# Substitutions in an antibody Fv against Leptospira acyl-CoA thioester hydrolase

The target is acyl-CoA thioester hydrolase from Leptospira: MGAVLKKSEFDFSYTFRVRYAECDAQGIVFNANYLTYFDVGITEYFRAHGLPYGESSERLGLDFHVIHCSIDFKSPARFDEEVSVYVRGGFSGVKIFWDLAVYREETPLCSASLVYACVEIPGGGLKRIPPEVARTLGLNER

The starting Fv, with its heavy chain (HC) and light chain (LC) each numbered sequentially: VH: QVQLVQSGAEVKKPGASVKVSCKAFGYNITDYRMHWVRQAPGQGLEWVGWIYHGNDKTNYAQKFQGRVTMTRDTSISTAYMELSRLRSDDTAVYYCARTARYGTAFAIWGQGTMVTVSS VL: DIQMTQSPSSVSASVGDRVTIACRASESVLLNLNWYQQRPGKAPQLLIYAIDKLQSGVPSRFSGSGSGTDFTLTINSLQPEDFATYYCQQSEVRSSTFGGGTKLEIK

Modelled complex:
Amino acid sequence: MGAVLKKSEFDFSYTFRVRYAECDAQGIVFNANYLTYFDVGITEYFRAHGLPYGESSERLGLDFHVIHCSIDFKSPARFDEEVSVYVRGGFSGVKIFWDLAVYREETPLCSASLVYACVEIPGGGLKRIPPEVARTLGLNER
Amino acid sequence: QVQLVQSGAEVKKPGASVKVSCKAFGYNITDYRMHWVRQAPGQGLEWVGWIYHGNDKTNYAQKFQGRVTMTRDTSISTAYMELSRLRSDDTAVYYCARTARYGTAFAIWGQGTMVTVSS
Amino acid sequence: DIQMTQSPSSVSASVGDRVTIACRASESVLLNLNWYQQRPGKAPQLLIYAIDKLQSGVPSRFSGSGSGTDFTLTINSLQPEDFATYYCQQSEVRSSTFGGGTKLEIK
Repeated sequence: MGAVLKKSEFDFSYTFRVRYAECDAQGIVFNANYLTYFDVGITEYFRAHGLPYGESSERLGLDFHVIHCSIDFKSPARFDEEVSVYVRGGFSGVKIFWDLAVYREETPLCSASLVYACVEIPGGGLKRIPPEVARTLGLNER
Repeated sequence: QVQLVQSGAEVKKPGASVKVSCKAFGYNITDYRMHWVRQAPGQGLEWVGWIYHGNDKTNYAQKFQGRVTMTRDTSISTAYMELSRLRSDDTAVYYCARTARYGTAFAIWGQGTMVTVSS
Repeated sequence: DIQMTQSPSSVSASVGDRVTIACRASESVLLNLNWYQQRPGKAPQLLIYAIDKLQSGVPSRFSGSGSGTDFTLTINSLQPEDFATYYCQQSEVRSSTFGGGTKLEIK
């Protein structure tokens, strides 16, 4: 099941252009910057589902922390290329499980799994994903 | 700017099918879901469903499941809604609508397509 | 599906009046509660999104409020162009529903 997720398996993406500062000395996106791309994709996922991240934290009294990430690199991206981050998620208990794929047109550049843990604010204690939050974000229970 | 332009009015008999088109201007259609909403004469708004361009995923209101098919042709930036086995109570104006770049509210609407079903 | 109940179904008011329209959801709605204006023969137009945010170009006499299951559209100091039908909508990505509408009539 660790196969590359195809674009056909998602219903959300965010497209952006690779910036000069994101590339390393070899002229390709430095691997650590993919973590930033995933964060952007997830942030835009929240926004597109009507729960913009900062506002949601304040209104709901909850926040999310990354507790796991795994990345499979397939092909490089270069300065000024348009790339798309595909995002989908599920949930269980206190966790959101994100599946991510980065594409240049039809070429897979990388895939990733990323896990959020939900916490209360203030206080920082773990909190189960509220049903209305899971529903609003379109998350399927696992 | 961003605009949705729909096909013209249609008159159909019960049992027929209708296919309404919605052409998008001024944005990358692949980044958005396209929604369809209908309004019978003198009645309120009723959501029909959406299609996501990138992968043929669709989501239909339960009432229309099995009778509606939504498709897209990205080469001409056009979405389609086909409703089959028409009944007289399918007489309505059919709108396509798109969300804003962020959020889920329908910020952009087509002009509407009147579909009349009569024997 | 979340059912949206809108009240009143119609209201008569005069230019300059303050009008409120209520919308109640059958289940809790977070931020995806929107309001639309529809003039006769025209497509709906977005007025308010995310409960209380004005869409670009909408006059400040329109405001939204509420949380959970109870939401309100308020129009302060009605103008002649405000006589139209108003709809609330919950707009979750997986399913969307509209209220039944409120027709705002002059007088």

All structures and effects on binding here are computed rather than measured, and may be mistaken.

## The light-chain loops and CDR-H2

LC L30H, in CDR-L1, is predicted to diminish binding severely. LC Leu30 nestles against target Leu51, Glu132 and Val133, whereas the histidine design cannot be placed reliably on the target. A polar ring probably suits this largely aliphatic patch poorly. The starting Fv remains the baseline.

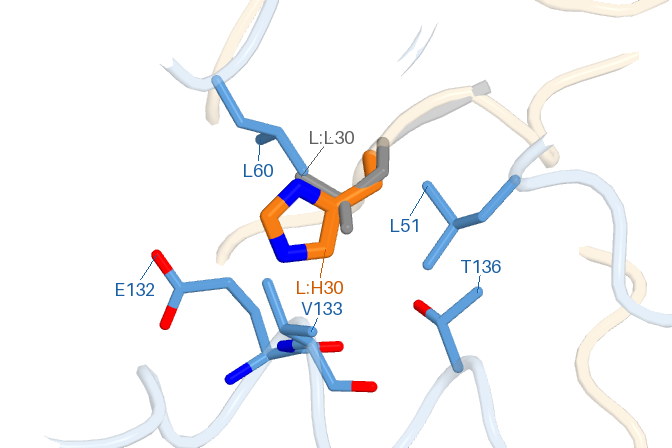
LC L30H, with the old side chain in gray, the new one in orange, and target Leu51, Leu60, Glu132, Val133 and Thr136 in blue. Here and below, any dashes link polar atoms that lie close in one sampled model; a bond that most other predictions lack is treated as absent in the text.

In CDR-L3, LC R94K leaves predicted binding about the same. Like the arginine, the lysine touches target Gly138 and hydrogen-bonds to target Asn140. It lacks the arginine's bond to the Gly138 backbone, which seems to matter little. The baseline keeps arginine.

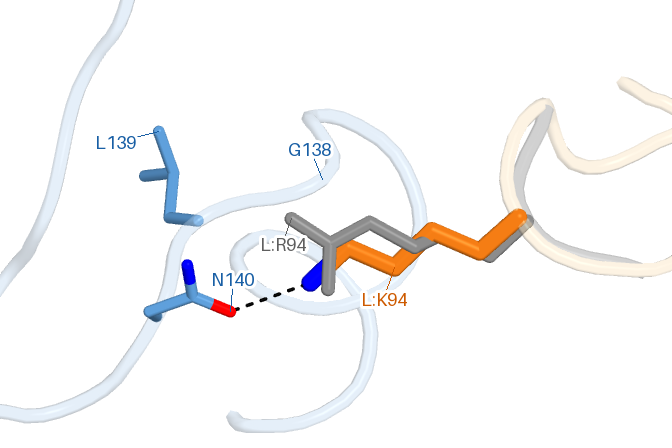
LC R94K beside target Gly138, Leu139 and Asn140.

HC Y52F, in CDR-H2, is expected to enhance affinity. The tyrosine lies against target Phe10, Asp11 and Phe12 and hydrogen-bonds to target Ser13. Phenylalanine gives up that bond but keeps the packing and extends it to target Tyr86, suggesting that the fit of the ring is worth more than the hydroxyl. This design becomes the baseline.

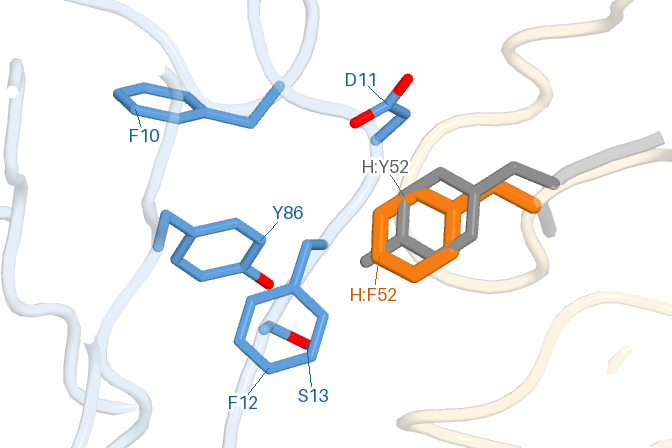
HC Y52F with target Phe10, Asp11, Phe12, Ser13 and Tyr86.

Back in CDR-L1, LC N32R brings a large predicted loss and is dropped. The asparagine hydrogen-bonds to the backbone of target His49. Arginine yields no trustworthy model of the complex, perhaps because a long, charged side chain cannot fit where the short amide sits.

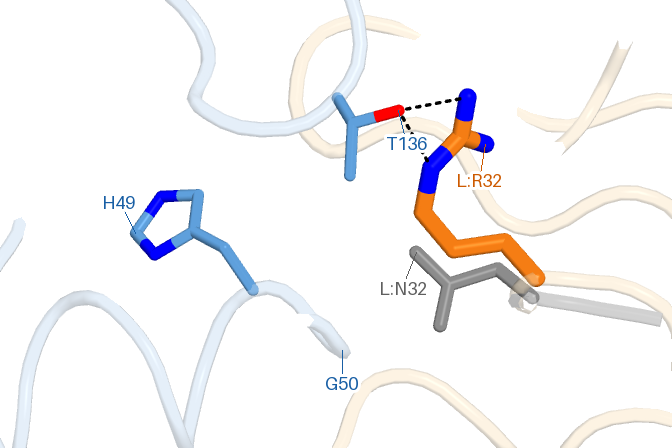
LC N32R near target His49, Gly50 and Thr136.

The calculation favors HC H53F, in CDR-H2. Neither histidine nor phenylalanine makes a lasting contact with the target here, so the contacts do not explain the result. The substitution joins HC Y52F in the baseline.

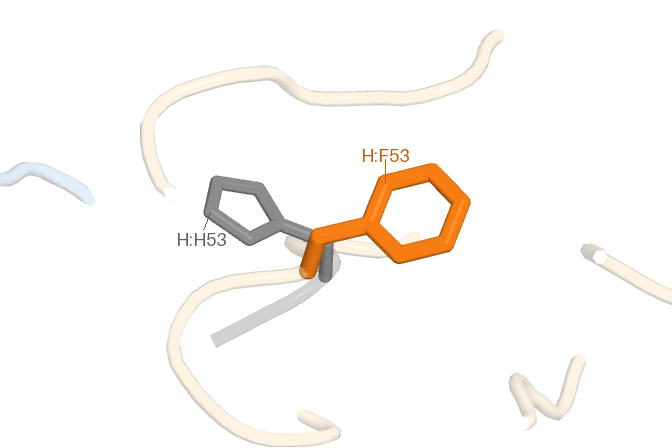
HC H53F, with no target residue close enough to be drawn.

## CDR-H3 and the CDR-H2 turn

HC T104H, in CDR-H3, is expected to reduce affinity. Both side chains rest against target His49, but their surroundings differ. HC Tyr102 moves from target Arg47 to Pro52, and HC Gly103 gains a main-chain hydrogen bond with target Ala48. LC Leu30 picks up target Thr136, while LC Leu31 leaves target Leu51. The larger ring may nudge the Fv into a poorer fit, and threonine stays.

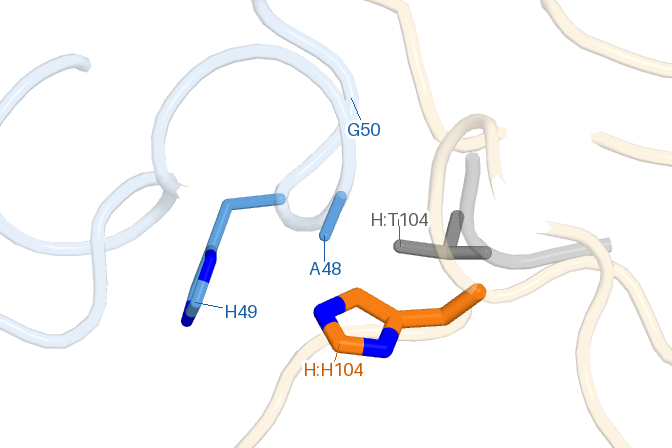
HC T104H beside target Ala48, His49 and Gly50.

In CDR-H2, HC G54L is disfavored by the calculation. The glycine only grazes target Lys7 and Tyr86, while leucine makes proper contact with that tyrosine. HC Asn55 also gains a hydrogen bond to the target Ser8 backbone, and HC Lys57 a salt bridge to target Asp11. However, HC Asp31 loses its packing against target Ser13 and Tyr14 and its bond to the target Thr15 backbone. Making room for leucine seems to cost more in CDR-H1 than it earns locally, and the baseline stands.

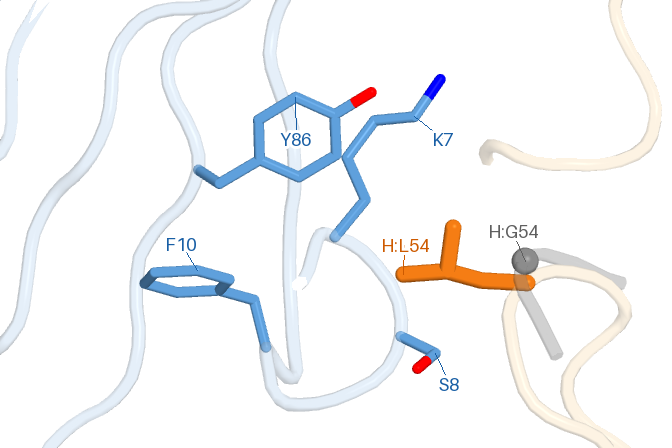
HC G54L, with the old binder laid onto the new pose, near target Lys7, Ser8, Phe10 and Tyr86.

One residue along, HC N55S is predicted to boost binding. In the baseline, the asparagine hydrogen-bonds to the backbone of target Lys7 and Phe10 and leans on target Ser8. Serine keeps both bonds and leans on Lys7 instead, while a salt bridge from LC Lys53 to target Glu55 disappears. The smaller residue may make the same bonds with less crowding. It is carried forward.

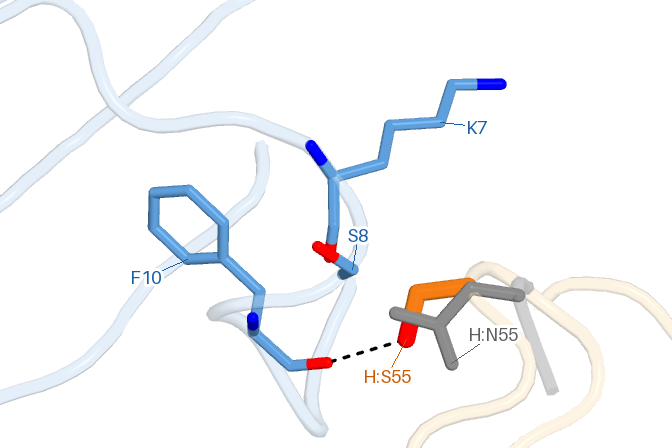
HC N55S with target Lys7, Ser8 and Phe10.

## The surface formed by the light chain and CDR-H3

LC R94L makes no appreciable difference to expected affinity. In this baseline the arginine has no stable partner on the target, whereas leucine touches target Gly138. LC Lys53 regains its salt bridge and LC Glu92 hydrogen-bonds to target Thr136, but HC Ser55 loses its bond to the target Lys7 backbone. With lysine and leucine both tolerated, charge seems unimportant here. Arginine is retained.

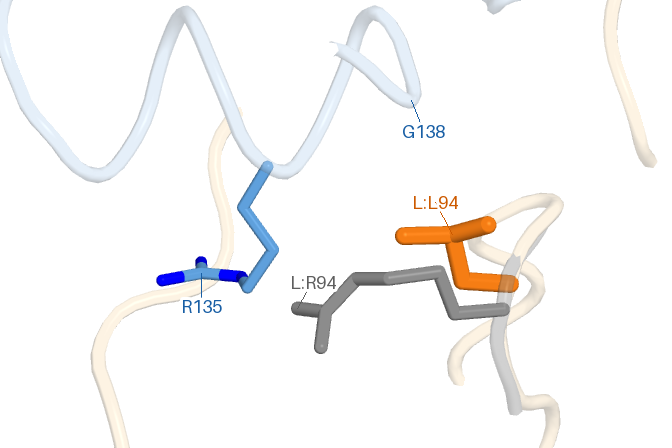
LC R94L near target Arg135 and Gly138.

The calculation strongly disfavors LC N32Y, which is set aside. The tyrosine meets target Thr136, but the asparagine's hydrogen bond to the target His49 backbone is gone. As with arginine, the likely trouble is a large side chain displacing a close polar contact.

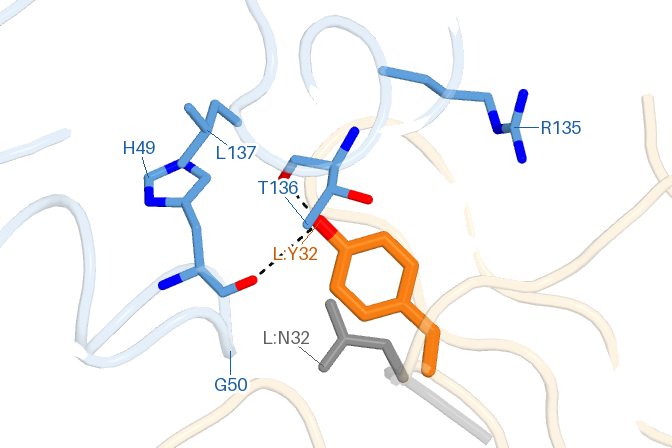
LC N32Y among target His49, Gly50, Arg135, Thr136 and Leu137.

With HC Y102H, predicted binding is essentially unchanged. Either ring lies against target Arg47, so a smaller aromatic group appears adequate. The salt bridge from LC Lys53 to target Glu55 forms, while hydrogen bonds to the target backbone are lost from HC Ser55 to Lys7 and from HC Gly103 to Arg47. The baseline keeps tyrosine.

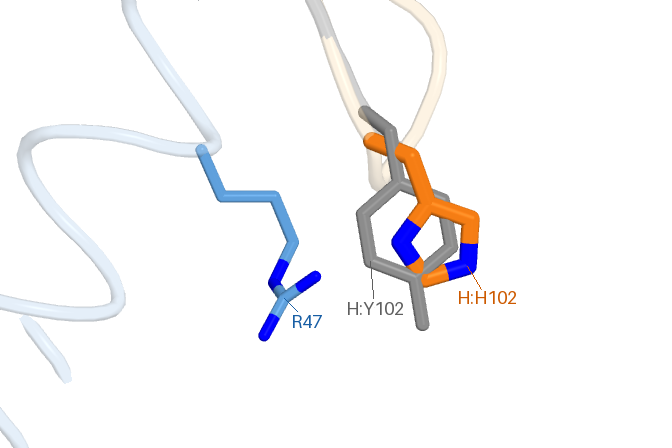
HC Y102H beside target Arg47.

A predicted loss follows from LC L30D. Aspartate forms a salt bridge with target Arg59 but abandons the leucine's contacts with target Leu51, Glu132 and Val133. Together with the histidine design, this suggests that the site needs nonpolar bulk, for which an ion pair does not compensate. Leucine stays.

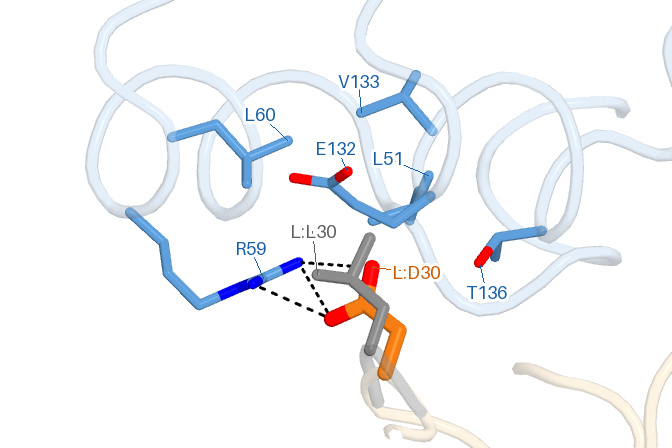
LC L30D with target Leu51, Arg59, Leu60, Glu132, Val133 and Thr136.

LC N32F is expected to reduce affinity sharply and is not kept. The ring presses against target His49 and Thr136, but cannot make the asparagine's bond to the His49 backbone. HC Ser55 also loses its bond to target Lys7. Phenylalanine and tyrosine both fare badly, which points to bulk or the missing amide more than to the tyrosine hydroxyl.

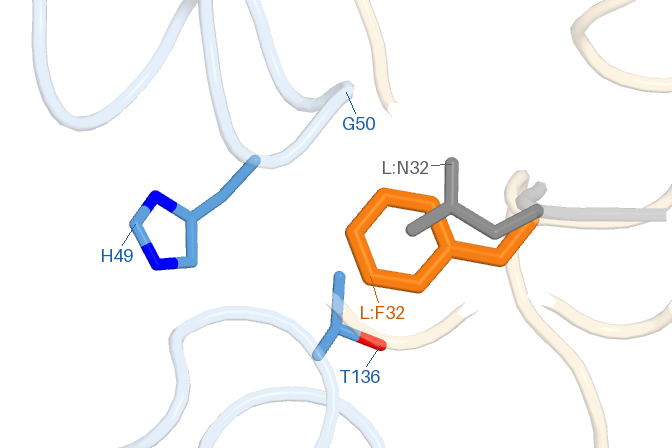
LC N32F near target His49, Gly50 and Thr136.

## CDR-H2 beside target Lys7 and Tyr86

HC G54P comes out about even in the calculation. In the current baseline, the glycine backbone hydrogen-bonds to target Tyr86. Proline replaces this bond with packing against the same residue, and HC Ser55 loses its bond to target Lys7. The compact ring may fit the turn more easily than leucine does, but glycine remains in the baseline.

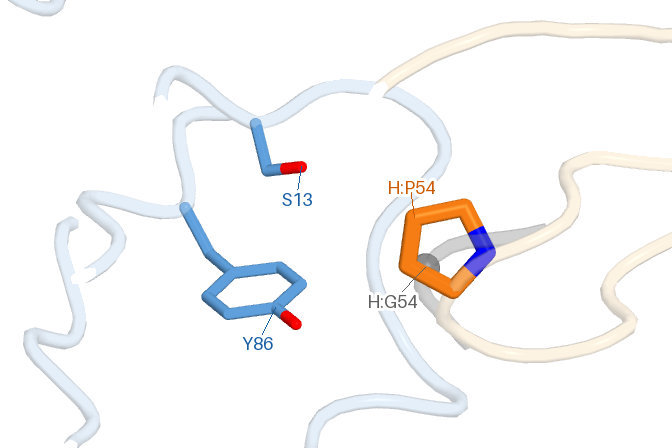
HC G54P with target Ser13 and Tyr86.

HC S55Q is predicted to diminish binding. Glutamine touches target Lys7 and Ser8 but makes neither of serine's bonds to the backbone of target Lys7 and Phe10. The bonds from HC Gly54 to target Tyr86 and from HC Gly103 to target Arg47 also go, although LC Lys53 pairs with target Glu55. Glutamine is probably too long to bond at such close range, and serine is retained.

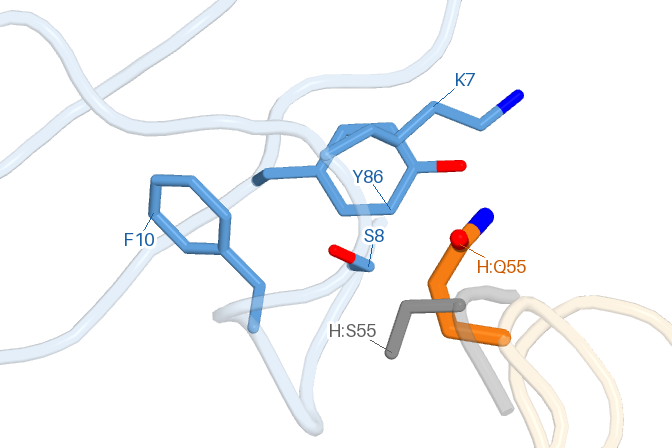
HC S55Q beside target Lys7, Ser8, Phe10 and Tyr86.

## The interface as a whole

The best design carries HC Y52F, H53F and N55S, which together give a large predicted gain over the start.

Its sequence is: VH: QVQLVQSGAEVKKPGASVKVSCKAFGYNITDYRMHWVRQAPGQGLEWVGWIFFGSDKTNYAQKFQGRVTMTRDTSISTAYMELSRLRSDDTAVYYCARTARYGTAFAIWGQGTMVTVSS VL: DIQMTQSPSSVSASVGDRVTIACRASESVLLNLNWYQQRPGKAPQLLIYAIDKLQSGVPSRFSGSGSGTDFTLTINSLQPEDFATYYCQQSEVRSSTFGGGTKLEIK

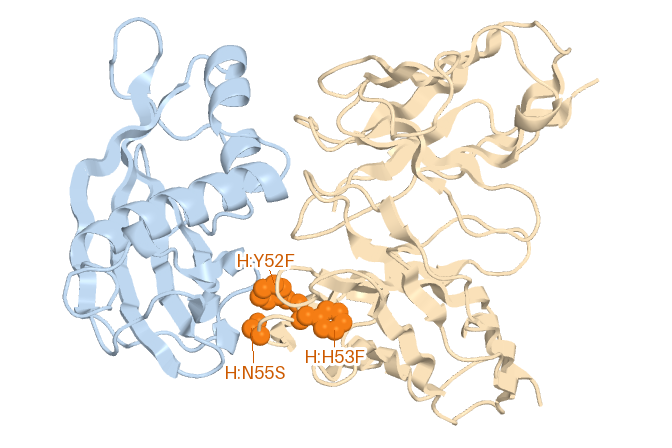
The whole final complex, with the target in pale blue, the binder in pale orange and the side chains that differ from the start as orange spheres.

On the heavy chain, the predictions favor a close fit to the target segment from Lys7 to Thr15 and to nearby Tyr86. They prefer phenylalanine at HC 52, where the ring packs broadly, and at HC 53, for reasons the contacts do not reveal. HC 54 accepts glycine or proline better than leucine. HC 55 does best with a short polar side chain that bonds to the target backbone, with serine ahead of asparagine and glutamine. HC Asp31 and HC Arg33, the latter paired with target Asp11, also hold this segment, though neither is varied here.

Around target His49 and Leu51, the predictions favor a hydrophobic leucine at LC 30, the small amide of asparagine at LC 32, and threonine over histidine at HC 104. There is more latitude at LC 94, and HC 102 takes either ring tried. The substitutions to avoid, as modelled, are polar or charged residues at LC 30 and large ones at LC 32. A new salt bridge or extra packing offers no assurance of a predicted gain, especially when it displaces existing contacts.